# Side-chain replacements in a nanobody against ribosomal protein bS6

A methionine on a β-strand, met by three binder side chains at once, marks this site on small ribosomal subunit protein bS6 from a candidate division WOR-3 bacterium. Beside the strand runs a helix bearing both charged and nonpolar residues.

Target sequence: MRNYEMVVILDTALADTDRDSLIGKLKNIIEKKGKLQAMEIWGKRELAYEINHRKEGFYVIFNFEAPPETINELKQEIRMNKSYLRELIVRK

Starting nanobody (VHH) sequence: EVQLVESGGGVVQPGGSLRLSCVASRIGYRIGTAAWYRQTPGNQRDWLATILANGITFYADSVKGRFTVSRDNAKNTVYLQMNSLRPEDTALYYCRDSEKGYWGQGTLVTVSS

Co-folded model of the target and the binder:
Amino acid sequence: MRNYEMVVILDTALADTDRDSLIGKLKNIIEKKGKLQAMEIWGKRELAYEINHRKEGFYVIFNFEAPPETINELKQEIRMNKSYLRELIVRK
Amino acid sequence: EVQLVESGGGVVQPGGSLRLSCVASRIGYRIGTAAWYRQTPGNQRDWLATILANGITFYADSVKGRFTVSRDNAKNTVYLQMNSLRPEDTALYYCRDSEKGYWGQGTLVTVSS
């Protein structure tokens, strides 16, 4: 079990219900073998630089404790869906 | 400007229960994603629970199984049901509209014998 922070930027073109479902998917992956310590939804913010012609993204931050295999599962989920504009996972 | 207003705090014995409520001061304002935090003097605010507009809930491990976040969208109200309270739960409790960044001013919960 190790501590991580994940920042996820979601496409603002998503309907709110689809966006919330993706956030729920990430929660489920984390909680399968890990523990959520904190979560923040920052909402729509301007990007420092355009990503795929997007000027803004929807920011969600997770702080969690999980085994390393959870990180692989998170990266796989994020890689499989183009609605994730960016992710950053940092070990604490 | 919108102000969130928490209520339901008070003094309770260990093992007791309290239900906190969070409402908005402006008629017509709809609370989006909502979260509950708590703070003790000299410490950062600790995240406790989040409820999305669609009802999906998230909990910090320290309160999972004891606290329940819920919402009544018809009343535009978010709740935190706190059960099996412990002295360590003594804190100032805040509601936040996470997407818009609005905070309440807090409601004090004291758990003491």
């Amino acid at each position: 079990m190790r501590n991580y922070e994940m920042v996820v930027i979601l496409d603002t073109a998503l309907a709110d219900t689809d966006r919330d479902s993706l956030i729920g998917k990430l929660k489920n992956i984390i909680e399968k073998k890990g523990k959520l310590q904190a979560m923040e939804i920052w909402g729509k913010r301007e990007l420092a630089y355009e990503i795929n012609h997007r000027k803004e993204g929807f920011y969600v931050i997770f702080n969690f404790e999980a085994p390393p295999e959870t990180i692989n599962e998170l990266k796989q989920e994020i890689r499989m869906n183009k609605s994730y504009l960016r992710e950053l996972i940092v070990r604490k | 400007e919108v102000q969130l207003v928490e209520s339901g705090g008070g003094v309770v014995q260990p093992g007791g229960s309290l239900r906190l409520s969070c409402v908005a001061s402006r008629i017509g304002y709809r609370i989006g994603t909502a979260a509950w935090y708590r703070q003790t003097p000299g410490n950062q605010r600790d995240w406790l629970a989040t409820i999305l507009a669609n009802g999906i809930t998230f909990y910090a491990d320290s309160v999972k199984g004891r606290f329940t976040v819920s919402r009544d969208n018809a009343k535009n109200t978010v709740y935190l049901q706190m059960n099996s309270l412990r002295p360590e739960d003594t804190a100032l409790y805040y509601c936040r509209d996470s997407e818009k960044g609005y905070w309440g001013q807090g409601t004090l919960v004291t758990v003491s014998s």

All structures and effects on binding described here are computed, and none is measured. Numbering is sequential along each chain and follows no antibody scheme.

The methionine is target M39, and its initial partners are binder W47, T50 and F58. Binder CDR2 lies along the target helix from D20 to K27, while binder E99 reaches target R19 and the target's own F58. Each step makes replacements in the parent, meaning the best binder so far.

## The M39 patch and CDR1

Step 1 makes T50I in CDR2 and is predicted to weaken binding. The threonine rests against target M39, whereas the isoleucine variant cannot be placed reliably. A larger, wholly nonpolar side chain may fit poorly, but there are no new contacts to confirm this.

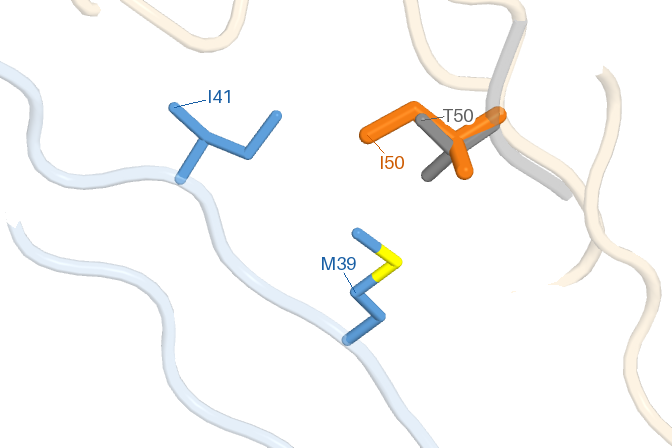
Binder T50I with target M39 and I41, showing the old side chain in gray, the new one in orange and target residues in blue. Only one of the repeated predictions is pictured each time, with dashes for its possible hydrogen bonds; the text goes by what most predictions agree on, which may be fewer bonds.

In step 2, F58L in CDR2 is computed to be strongly unfavorable. The parent's ring spans target I23, K27, L36 and M39, joining helix to strand, and with leucine no dependable binding mode emerges. Leucine is also hydrophobic, so the ring's breadth and shape probably matter.

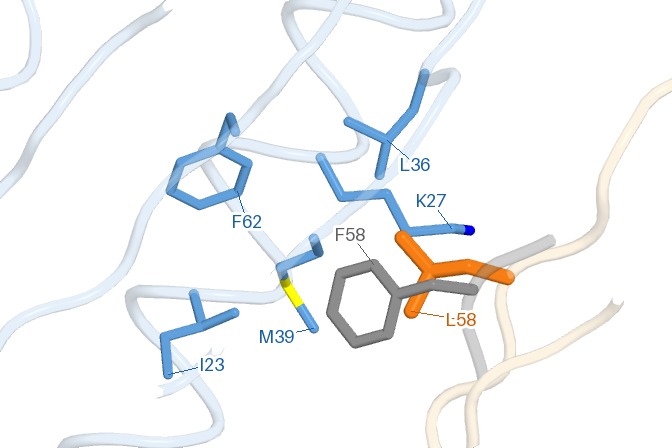
Binder F58L with target I23, K27, L36, M39 and F62.

Step 3, G28S in CDR1, leaves predicted binding essentially unchanged. Neither residue keeps a consistent contact with the target, and the starting design remains the parent.

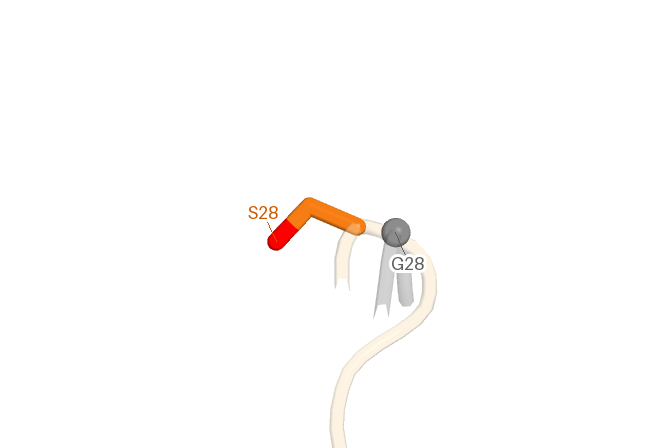
Binder G28S, with no target residue near enough to draw.

With T33S in CDR1, step 4 is predicted to bind better. Threonine sits against target I41, while serine, a methyl group smaller, only grazes it. Reduced contact does not itself explain the gain, although the extra room may help neighboring residues settle. S33 is carried forward.

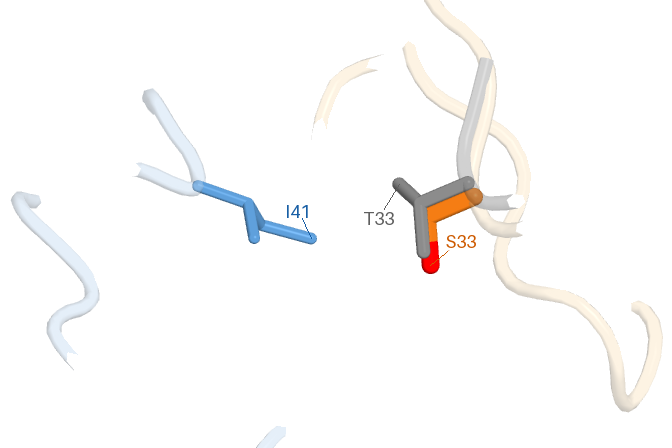
Binder T33S beside target I41.

## CDR2 and CDR3 across the helix and strand

Step 5 combines F58L with S98V in CDR3 and is predicted to weaken binding greatly. The parent has its ring against target M39 and the helix, with S98 just reaching target I41, but the variant's placement is uncertain. Step 2 suggests that losing the ring could suffice, leaving the effect of valine unknown.

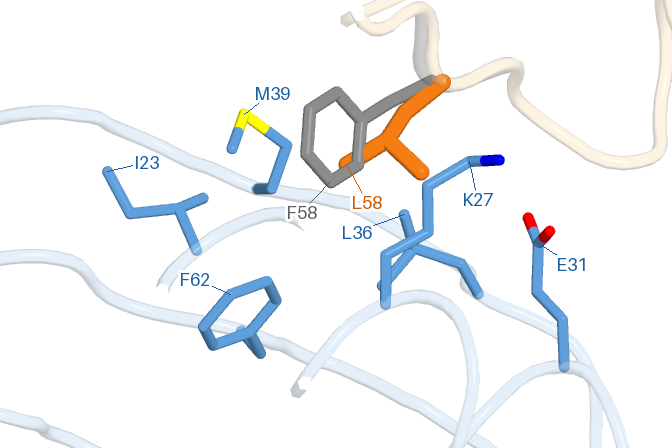
Binder F58L, laid onto the parent's pose, with target I23, K27, E31, L36, M39 and F62.

N54R in CDR2 and S98Y, paired in step 6, are computed to be highly unfavorable. Where asparagine lies against target D20, arginine contacts target T17 and forms a backbone hydrogen bond to D20. Tyrosine expands a faint contact with target I41 to cover target I41, G43 and F58. Binder I56 and D61 also gain contacts, but binder E99 loses both its salt bridge to target R19 and its contact with target F58. The tyrosine may displace E99 at a cost that the added packing cannot repay, though neither replacement is isolated.

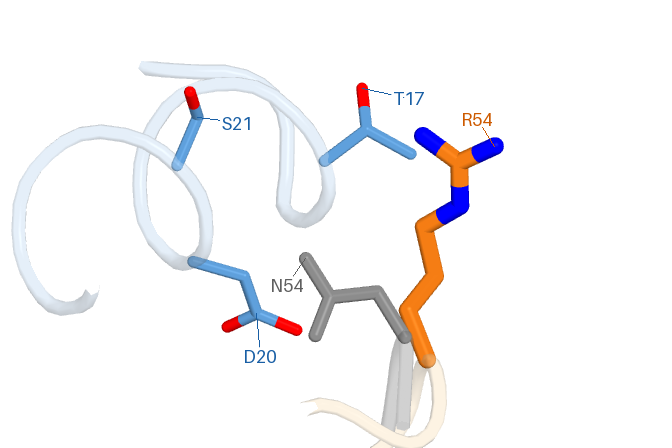
Binder N54R with target T17, D20 and S21.

Step 7 introduces L52V and F58W, both in CDR2, and the variant is predicted to bind much worse. L52 lies against target D20 and I23, whereas valine meets target I41. Tryptophan retains target I23, K27 and M39 but exchanges L36 for I41. The nanobody shifts, and binder T50, N54 and I56 lose their respective contacts with target M39, D20 and G24. Together, the shorter aliphatic chain and larger ring appear to unseat CDR2.

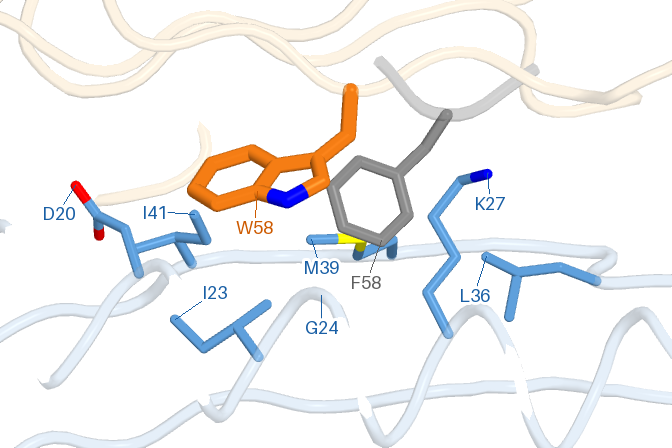
Binder F58W with target D20, I23, G24, K27, L36, M39 and I41.

In step 8, L52V with R96F in CDR3 is predicted to weaken binding. Valine again leaves the helix for target I41, and phenylalanine lies against target E40, where arginine only skims I41. In the shifted complex, binder S33 gains target I41, and binder Y37 gains target A38 and a hydrogen bond to E40. Binder N54, I56 and T57 lose their helix contacts, suggesting that a hold on the helix is worth more than these additions along the strand.

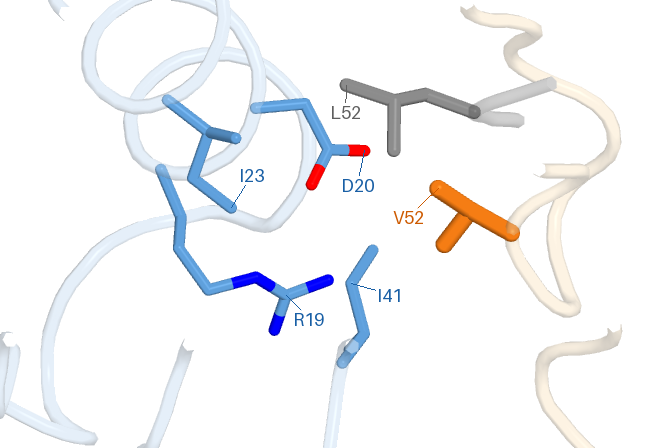
Binder L52V with target R19, D20, I23 and I41.

Step 9 makes S33T and S98N, a pair computed to be very unfavorable. Both parent serines lightly touch target I41, and the variant has no trustworthy pose. Restoring threonine undoes step 4, but the starting design forms an interface with T33, so asparagine at 98 probably adds a penalty of its own.

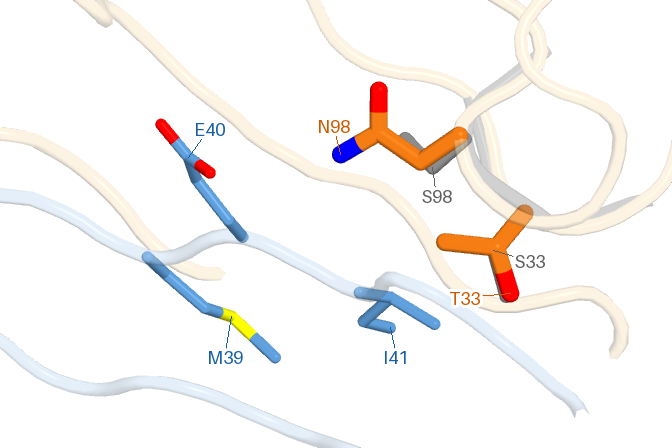
Binder S98N and S33T with target M39, E40 and I41.

The step 10 variant, carrying T50W and F58I, is predicted to bind worse. Tryptophan keeps threonine's contact with target M39, hydrogen bonds to its backbone and reaches target I41. Isoleucine retains target K27 and M39 but lacks the ring's contacts with I23 and L36. Binder W47 loses target M39, and binder I56 and T57 lose G24 and the hydrogen bond to K27. Again, gains on the strand seem not to offset losses on the helix.

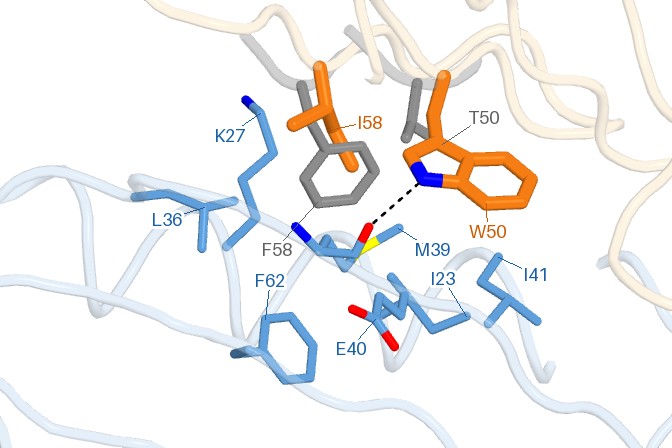
Binder F58I and T50W with target I23, K27, L36, M39, E40, I41 and F62.

## CDR1 and the K27 edge

Step 11 repeats G28S, now alongside S33, and is computed to be about neutral. Position 28 still has no lasting target contact as either residue, and the parent keeps glycine.

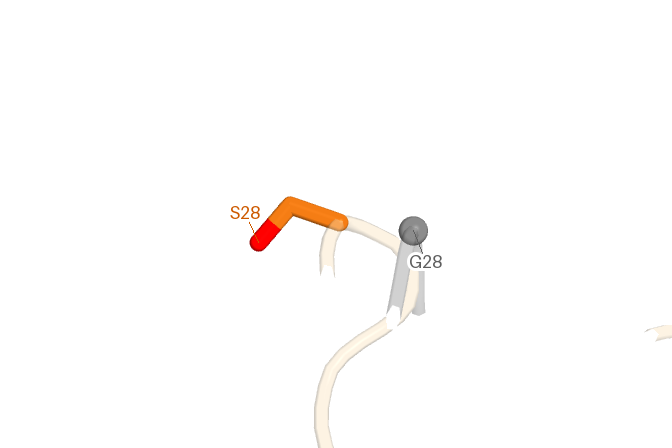
Binder G28S, with no target residue within drawing distance.

T57Y in CDR2, step 12, is predicted to weaken binding sharply. Threonine makes a backbone hydrogen bond to target K27, while tyrosine has only a glancing contact there. A side chain can influence how its backbone sits, and the bulky ring may disturb the geometry that this bond needs.

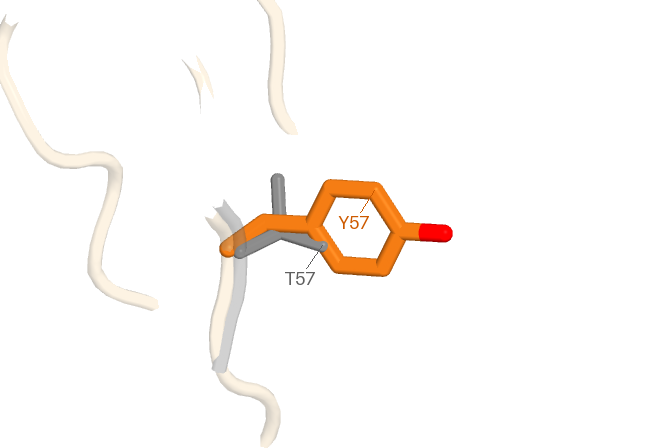
Binder T57Y, with no target residue close enough to show.

## Around target D16, R19, D20 and I41

Step 13 pairs S33E with N54D and is predicted to bind far worse. In the parent, S33 brushes target I41 and N54 rests on target D20, but the variant cannot be positioned with confidence. Repulsion between the new carboxylates and D20 is plausible, although no contacts establish it.

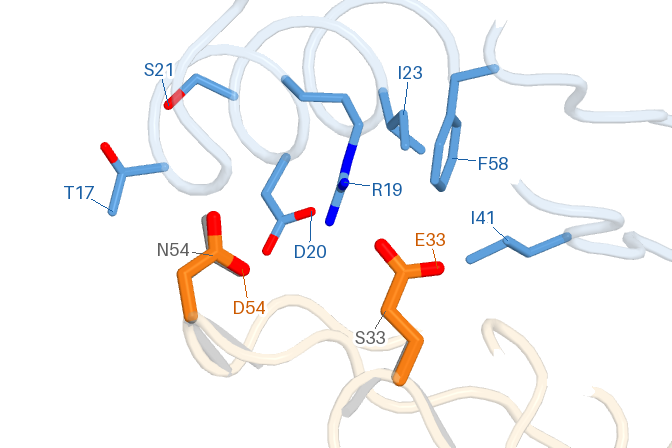
Binder S33E and N54D, laid onto the parent's pose, with target T17, R19, D20, S21, I23, I41 and F58.

In step 14, T50S with S98D is computed to be unfavorable. Serine at 50 gives up most of the contact with target M39, while aspartate at 98 presses closer to target I41 than serine does. Either the missing methyl group or a charge against a nonpolar side chain could be responsible. The parent still differs from the start only by T33S.

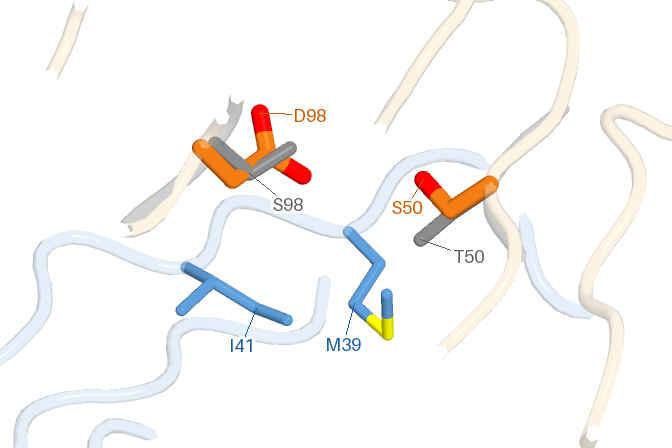
Binder S98D and T50S with target M39 and I41.

Step 15 makes N54S and E99D, which together are predicted to strengthen binding. Asparagine simply lies against target D20, whereas serine adds hydrogen bonds to it through both backbone and side chain. In CDR3, the shorter aspartate preserves the salt bridge to target R19 and the contact with target F58, and binder R96 gains a hydrogen bond to the backbone of target I41. A small hydroxyl suits a carboxylate partner, but the credit cannot be divided between the replacements. Both enter the parent.

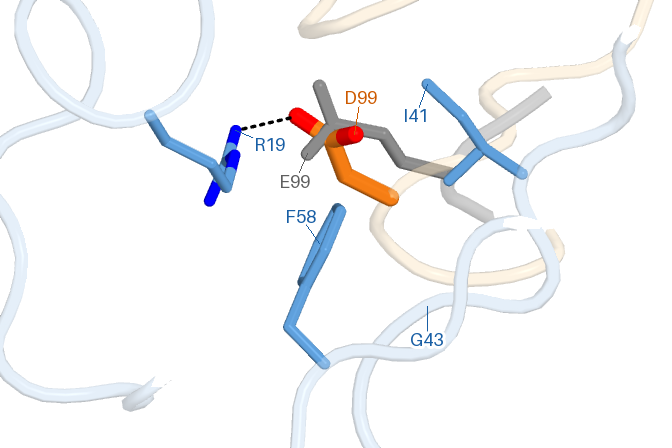
Binder E99D with target R19, I41, G43 and F58.

A53I in CDR2, step 16, is predicted to strengthen binding greatly. Alanine scarcely reaches target D20, while isoleucine lies against target D16 and makes a backbone hydrogen bond to D20. Binder I56 also comes into contact with D20. The branched side chain probably covers more of the helix and steadies the loop for hydrogen bonding. This variant becomes the parent.

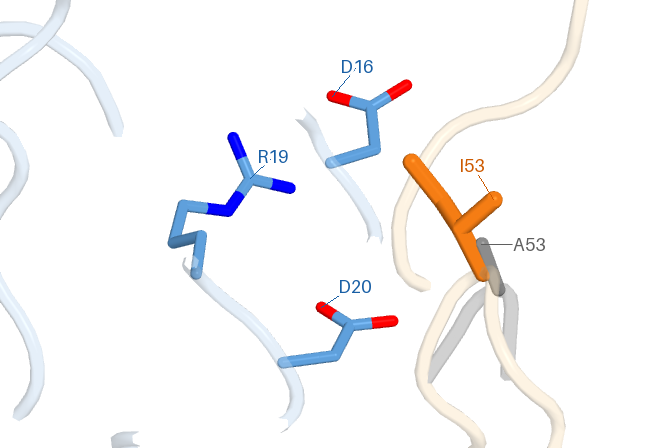
Binder A53I with target D16, R19 and D20.

Step 17, L52R, is computed to be strongly unfavorable. Leucine fits against target D20 and I23, and the arginine variant yields no reliable complex. Although D20 offers an opposite charge, a long, charged side chain may be hard to accommodate next to nonpolar I23.

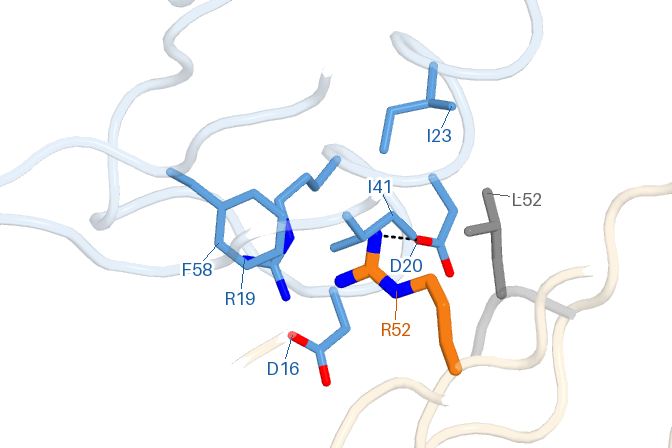
Binder L52R with target D16, R19, D20, I23, I41 and F58.

With S33E alone, step 18 is predicted to bind much worse. Serine only skims target R19 and I41. Glutamate contacts I41 and forms a salt bridge with R19, but also sits near the like charge of target D20. Binder D99 loses its own bridge to R19, and binder I53 loses its hold on D16 and D20. The new ion pair thus seems merely to replace an existing one while disturbing CDR2, and gains by binder W47 and K64 elsewhere do not compensate.

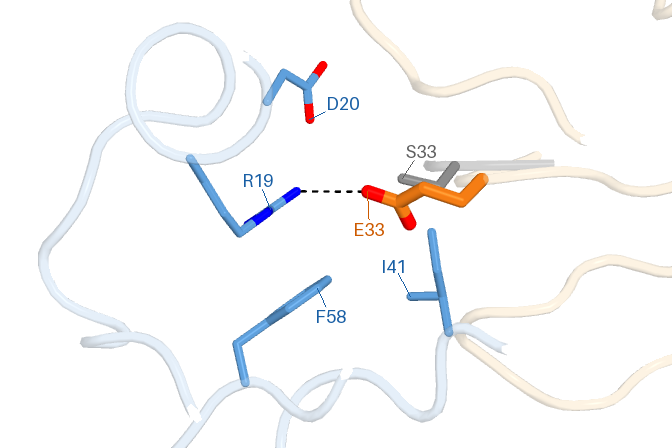
Binder S33E with target R19, D20, I41 and F58.

Step 19 combines I53R with D99E and is predicted to weaken binding. Arginine gives up isoleucine's contacts with target D16 and D20 and approaches the like charge of target R19. Glutamate touches target I41 and F58 but lacks aspartate's bridge to R19. Binder S33 and W47 gain packing, while binder D61 loses a salt bridge to target K35. Since E99 does pair with R19 in the starting design, the arginine may be the disturbance, though it is not tested alone.

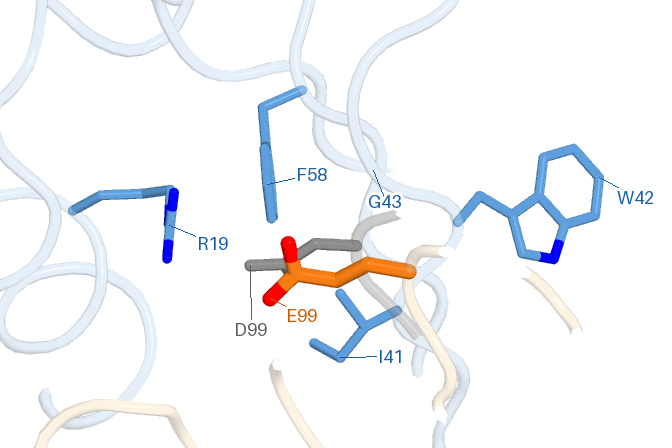
Binder D99E with target R19, I41, W42, G43 and F58.

## The interface as a whole

The best design is that of step 16, carrying T33S, A53I, N54S and E99D. It is predicted to bind far better than the start, and its interface is modelled with confidence.

Final nanobody sequence: EVQLVESGGGVVQPGGSLRLSCVASRIGYRIGSAAWYRQTPGNQRDWLATILISGITFYADSVKGRFTVSRDNAKNTVYLQMNSLRPEDTALYYCRDSDKGYWGQGTLVTVSS

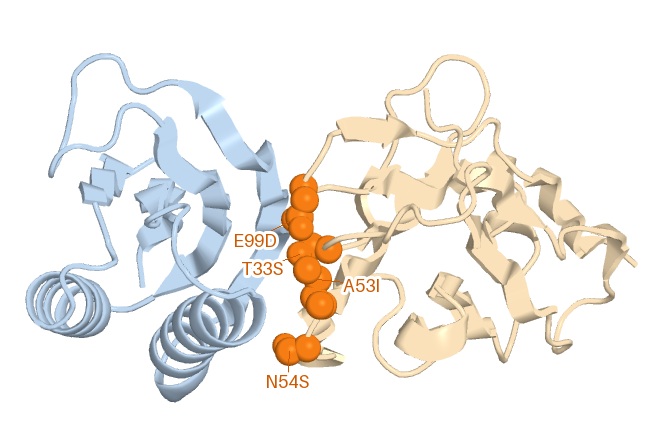
The final complex, with the target pale blue, the binder pale orange and side chains that differ from the start as orange spheres.

The predictions favor a binder that holds helix and strand together. Phenylalanine at binder 58 spans target I23, K27, L36 and M39, supported at M39 by binder W47 and T50. Along the helix, they favor leucine at 52, isoleucine at 53 against target D16, and threonine at 57 with its backbone bond to target K27. Serine at 54, bonded to target D20, and aspartate at 99, paired with target R19, are favored as a pair. Small serines at binder 33 and 98 suit the space beside target I41, while binder I56, D61 and R96 add contacts to target D20, K35 and the I41 backbone, respectively.

The predictions disfavor glutamate at binder 33, arginine at 52 and tyrosine at 57. Every variant altered at 50, 58 or 98 is also predicted to bind worse, although 98 is never changed alone. Extra packing or a new salt bridge is not expected to help when it costs CDR2 its seat on the helix or separates binder residue 99 from target R19.